The target was a bacterial UPF0033 domain-containing protein, with the sequence: MSELKADEEIDLTGVPCPQNAARALLRLETMETGELLRIVIDDGEPIEQVPNSVTEEGHALRRRDQLGDGRWVLFIEVA

The starting binder was an antibody Fv, with these heavy-chain and light-chain variable domains: VH: QVQLVQSGAEVKKPGASVKVSCKASGYTFTDAGISWVRQAPGQGLEWMGVIVDGEYRKYAQKLQGRVTMTTDTSTSTAYMELRSLRSDDTAVYYCARLLPRRLDVWGQGTTVTVSS VL: DIQMTQSPSSLSASVGDRVTITCRASEDIFGLLSWYQQKPGKAPKLLIYAADKLHTGVPSRFSGSGSGTDFTLTISSLQPEDFATYYCQQSLSGKTFGQGTKLEIK

The site centered on a target helix carrying Leu25, Leu26, Arg27, Glu29 and Thr30. It extended to Met31 and Glu32 in the following loop, and to Glu57, His59 and Ala79. Heavy-chain CDR-H2 and CDR-H3 covered the helix, while the light chain reached Glu29, Glu57 and Ala79. Residues are numbered sequentially along each chain, not by an antibody numbering scheme.

All structures and outcomes were computed, and none was tested experimentally. Each step made one change to the baseline, the best design up to that point, and was compared with it.

The first step was heavy-chain R101G in CDR-H3. Arg101 had formed a salt bridge and a backbone hydrogen bond with target Glu29, and a hydrogen bond with target His59. The change was expected to improve binding and entered the baseline. Gly101 kept only the backbone bond, but new packing appeared nearby: heavy-chain Pro100 against target Ala22, light-chain Phe30 against target Gly58, and light-chain Lys95 against target Glu29. Removing the long side chain probably let the loops settle closer, while Lys95 still supplied a positive partner for Glu29.

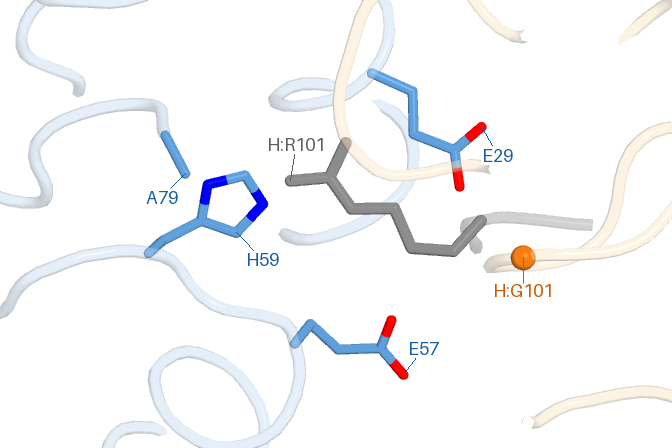
Heavy-chain R101G is shown with target Glu29, Glu57, His59 and Ala79, with the old side chain in gray, the new residue in orange and the target residues in blue. Here and below, any dashes link polar atoms that lie close in one sampled model; the discussion ignores those that don't recur across predictions.

Heavy-chain V52L lengthened a CDR-H2 side chain that had rested on target Leu26 and Thr30. As far as predicted binding went, it was strongly detrimental, and valine was retained. Leu52 touched Leu26 and Arg27 instead, and its surroundings rearranged. Heavy-chain Thr30 and Asp31 engaged target Arg23, and the hydrogen bond from heavy-chain Tyr56 moved from target Arg27 to target Thr30. CDR-H3 lost packing on target Ala22 and Glu29. The longer side chain apparently did not fit the space that valine had filled.

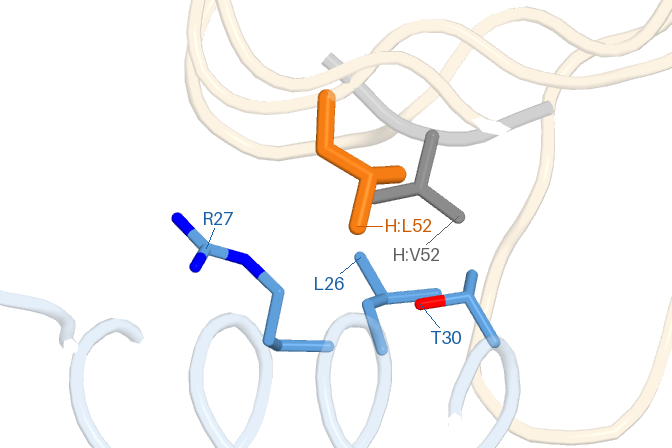
Heavy-chain V52L is shown with target Leu26, Arg27 and Thr30.

Heavy-chain V52N placed a polar amide at the same contact with target Leu26 and Thr30. Predicted affinity fell sharply, and the change was dropped. Asn52 packed on Leu26 alone and gained no hydrogen bond to the target. Both replacements had lost the Thr30 contact, suggesting that this spot needed the compact, branched shape of valine as well as its nonpolar character.

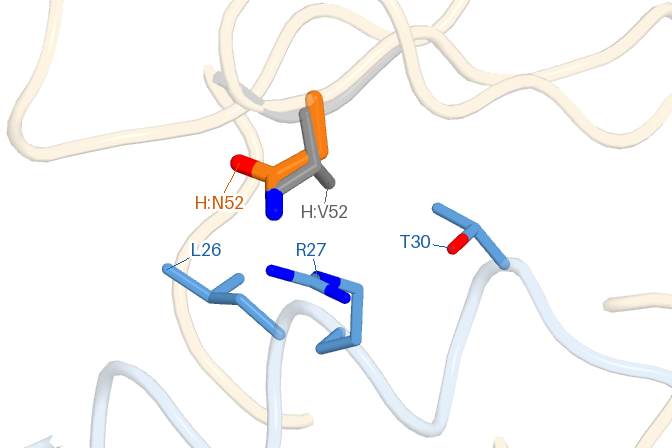
Heavy-chain V52N is shown with target Leu26, Arg27 and Thr30.

Heavy-chain L99P replaced a CDR-H3 leucine that only grazed target Leu26 and Glu29. It was expected to leave binding about as it was, and the baseline stood. Pro99 remained at the fringe of Leu26, and the neighboring Leu98 lost its packing on Glu29. The side chain at position 99 seemed to contribute little, and the loop appeared to tolerate a proline there.

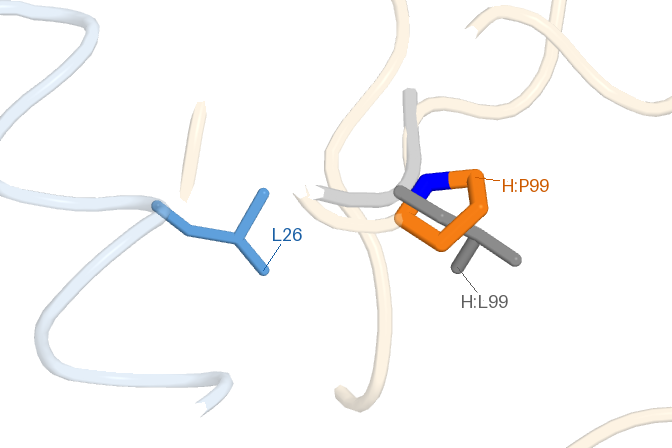
Heavy-chain L99P is shown with target Leu26.

The next step, heavy-chain A32P, altered a CDR-H1 residue in faint contact with target Leu26. For modelled binding it was detrimental, so alanine stayed. Pro32 had no persistent contact with the target, but so marginal a loss hardly explained the result. Proline restricts the backbone and lacks an amide hydrogen, so it may have disturbed the shape of the loop.

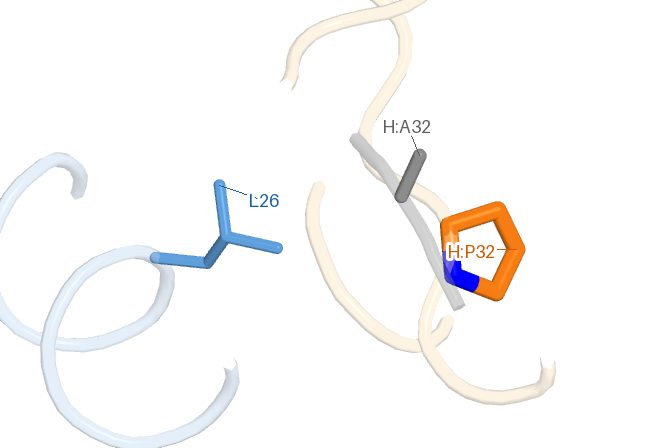
Heavy-chain A32P is shown with target Leu26.

Heavy-chain Y56T shortened a CDR-H2 residue that lay against target Glu8, Arg27 and Thr30 and hydrogen-bonded to Arg27. Computed affinity was severely compromised, and the change was discarded. Thr56 preserved the hydrogen bond and the packing on Arg27 and Thr30, but did not reach Glu8. Heavy-chain Asp53 gained a salt bridge to Arg27, while heavy-chain Leu98 lost its packing on target Glu29, and light-chain Phe30 and Leu32 lost theirs on target Gly58 and Glu57. A hydroxyl group without the broad ring was evidently insufficient.

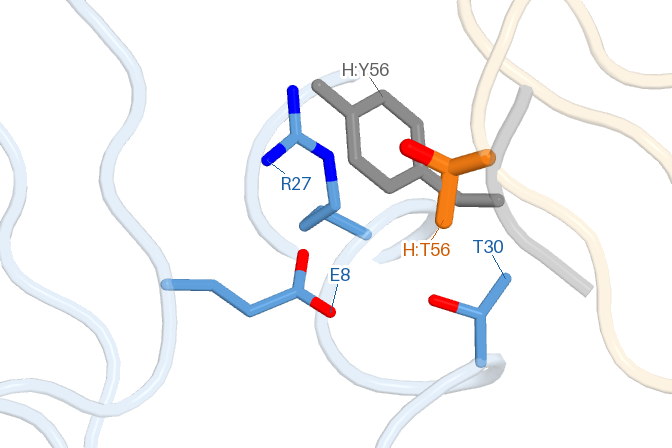
Heavy-chain Y56T is shown with target Glu8, Arg27 and Thr30.

Heavy-chain L98Y introduced an aromatic ring in CDR-H3, where leucine had touched target Leu26 and Glu29. It was expected to weaken binding greatly and was not adopted. Tyr98 kept both contacts and added a hydrogen bond to Glu29. However, heavy-chain Gly101 lost its backbone bond to Glu29, and the packing of heavy-chain Pro100 on Ala22 and light-chain Phe30 on Gly58 disappeared. The ring probably pushed the loops out of their close fit, at a cost the new bond could not repay.

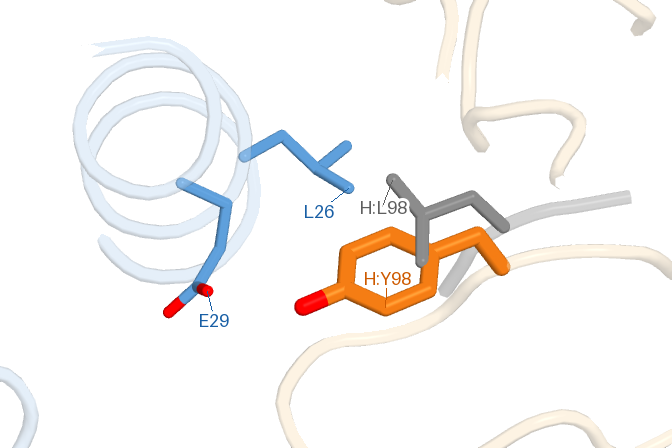
Heavy-chain L98Y is shown with target Leu26 and Glu29.

Heavy-chain Y56I put a branched hydrocarbon in place of the tyrosine spanning target Glu8, Arg27 and Thr30. Its predicted effect on binding was highly detrimental, and the baseline was unchanged. Ile56 packed on Arg27 and Thr30 but had neither the Glu8 contact nor the hydrogen bond. Heavy-chain Asp53 again paired with Arg27, light-chain Lys95 bonded to the backbone of target Glu29, and heavy-chain Leu98 lost its packing on Glu29. Hydrophobicity alone did not appear to substitute for the ring.

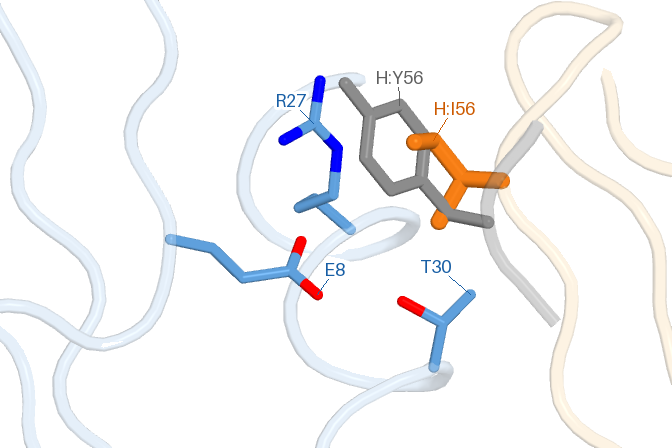
Heavy-chain Y56I is shown with target Glu8, Arg27 and Thr30.

Heavy-chain Y56Q exchanged the same tyrosine, with its packing and its bond to target Arg27, for a flexible amide. Modelled affinity was much lower, and tyrosine was kept. Gln56 touched target Arg27 and Thr30, but formed no hydrogen bond to them and missed Glu8. The salt bridge between heavy-chain Asp53 and Arg27 appeared once more, and again seemed unable to compensate.

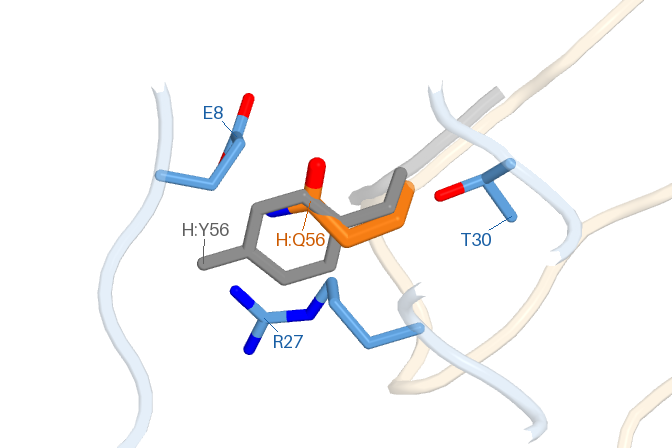
Heavy-chain Y56Q is shown with target Glu8, Arg27 and Thr30.

Heavy-chain Y56M set a long, nonpolar side chain where tyrosine met target Glu8, Arg27 and Thr30. It was expected to weaken binding substantially and was set aside. Met56 retained only the packing on Arg27 and Thr30. Every replacement at this position had lost both the aromatic ring and the Glu8 contact, whether or not the hydrogen bond survived. Tyrosine's reach and its flat face, a common partner for arginine, were therefore the likely sources of its advantage.

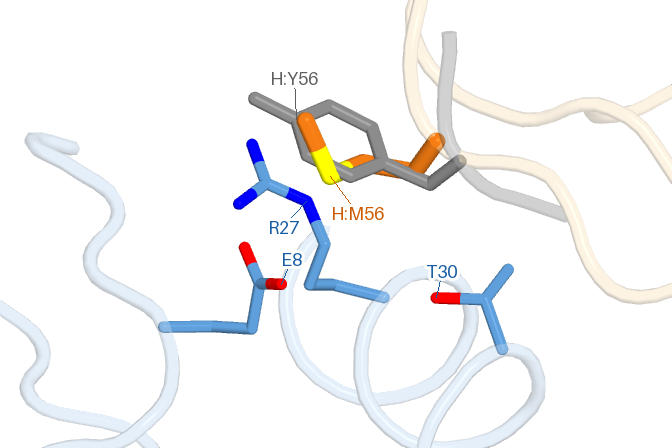
Heavy-chain Y56M is shown with target Glu8, Arg27 and Thr30.

Heavy-chain L98E brought a carboxylate to the position that packed on target Leu26 and Glu29. In terms of predicted binding it was detrimental, and leucine remained. Glu98 lost that packing and placed its negative charge close to Glu29. Charge repulsion and the loss of nonpolar cover for Leu26 probably both contributed.

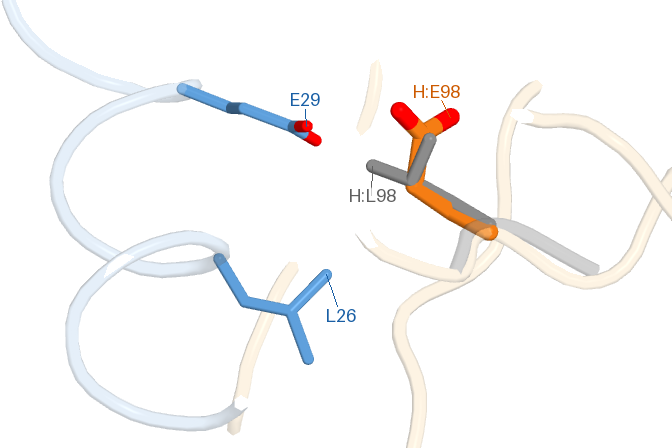
Heavy-chain L98E is shown with target Leu26 and Glu29.

Heavy-chain G101L restored a side chain to the residue whose only contact was a backbone hydrogen bond to target Glu29. Predicted affinity was compromised, so glycine was carried forward. Leu101 kept the bond and added packing on target Glu57, so the contacts alone did not explain the decline. Since glycine had fared better than both arginine and leucine, the position seemed to favor minimal bulk or a flexible backbone.

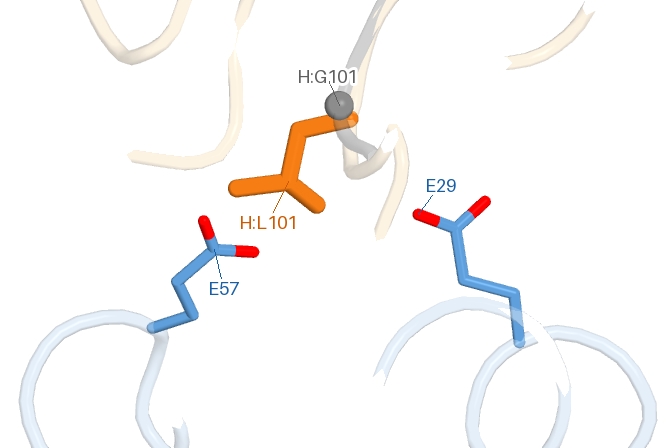
Heavy-chain G101L is shown with target Glu29 and Glu57.

Light-chain L32N replaced a CDR-L1 leucine that leaned on target Glu57. The change was expected to strengthen binding and became part of the baseline. Asn32 formed a hydrogen bond to the backbone of Glu57, while heavy-chain Leu98 lost its packing on target Glu29. An amide able to pair with the target backbone probably suited this polar edge better than a hydrocarbon beside an acidic residue.

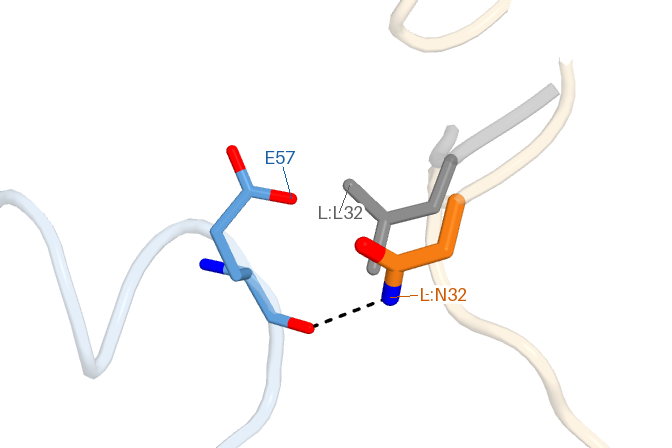
Light-chain L32N is shown with target Glu57.

Heavy-chain L98P altered the CDR-H3 leucine that now packed only on target Leu26. For computed binding it was detrimental, and it was not kept. Pro98 still touched Leu26, so the contacts offered no clear explanation. Proline may have covered Leu26 less fully or strained the base of the loop. Leucine had thus outperformed aromatic, acidic and cyclic alternatives, consistent with a need for a medium-sized aliphatic side chain.

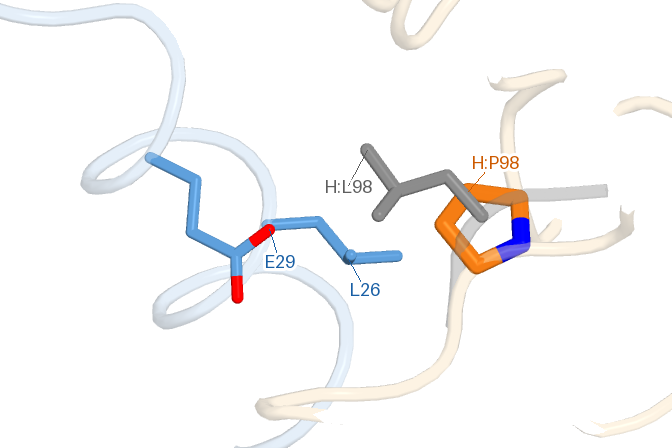
Heavy-chain L98P is shown with target Leu26 and Glu29.

Heavy-chain D31S removed a negative charge from CDR-H1, where aspartate just brushed target Gln19 and Leu26. Predicted affinity was essentially unaltered, and the baseline kept aspartate. Ser31 retained only a glancing contact with Leu26, suggesting that this peripheral side chain mattered little.

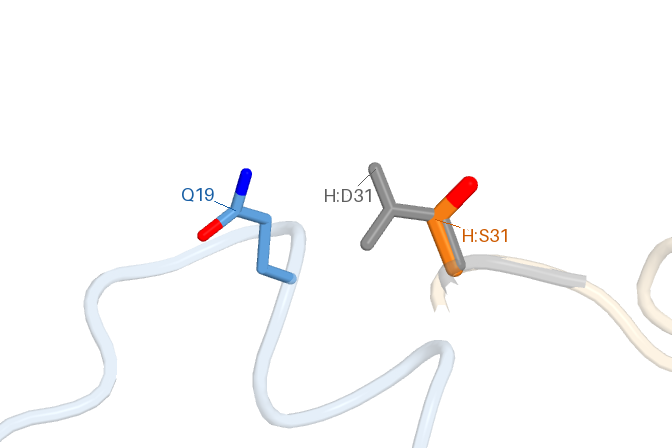
Heavy-chain D31S is shown with target Gln19.

The best design overall carried heavy-chain R101G and light-chain L32N. It was predicted to bind far better than the starting antibody, and its interface was modelled with confidence.

Its sequences were: VH: QVQLVQSGAEVKKPGASVKVSCKASGYTFTDAGISWVRQAPGQGLEWMGVIVDGEYRKYAQKLQGRVTMTTDTSTSTAYMELRSLRSDDTAVYYCARLLPGRLDVWGQGTTVTVSS VL: DIQMTQSPSSLSASVGDRVTITCRASEDIFGNLSWYQQKPGKAPKLLIYAADKLHTGVPSRFSGSGSGTDFTLTISSLQPEDFATYYCQQSLSGKTFGQGTKLEIK

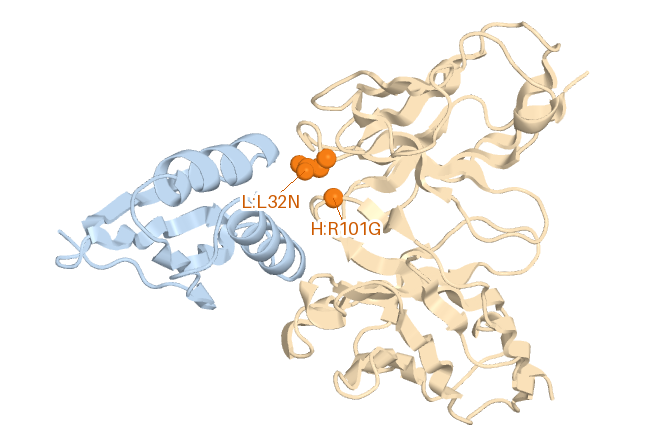
The final complex is shown with the target in pale blue, the binder in pale orange and the side chains that differ from the start as orange spheres.

Taken together, the predictions favored a close, largely nonpolar fit over the target helix. In the heavy chain, this meant compact Val52 on target Leu26 and Thr30, aliphatic Leu98 on Leu26, and aromatic Tyr56 across Glu8, Arg27 and Thr30. Target Glu29 was best served by a backbone hydrogen bond from heavy-chain Gly101, with the positive charge supplied by light-chain Lys95. At the edge, the backbone of target Glu57 favored the small polar side chain of light-chain Asn32.

Other contacts in the final model were never varied, so their side-chain preferences remained untested. Heavy-chain Lys58 touched target Thr30, bonded to the Met31 backbone and paired with Glu32, and heavy-chain Pro100 covered Ala22, Leu25 and Leu26. Light-chain Phe30 and Leu92 rested on target Gly58 and Ala79, respectively.

Heavy-chain positions 31 and 99 tolerated the changes tried. Elsewhere in that chain, the predictions disfavored extra bulk at 52, 98 and 101, a polar residue at 52, loss of the ring at 56, an acid at 98 beside target Glu29, and proline at 32 or 98. New hydrogen bonds and salt bridges did not make up for a poorer modelled fit against the helix.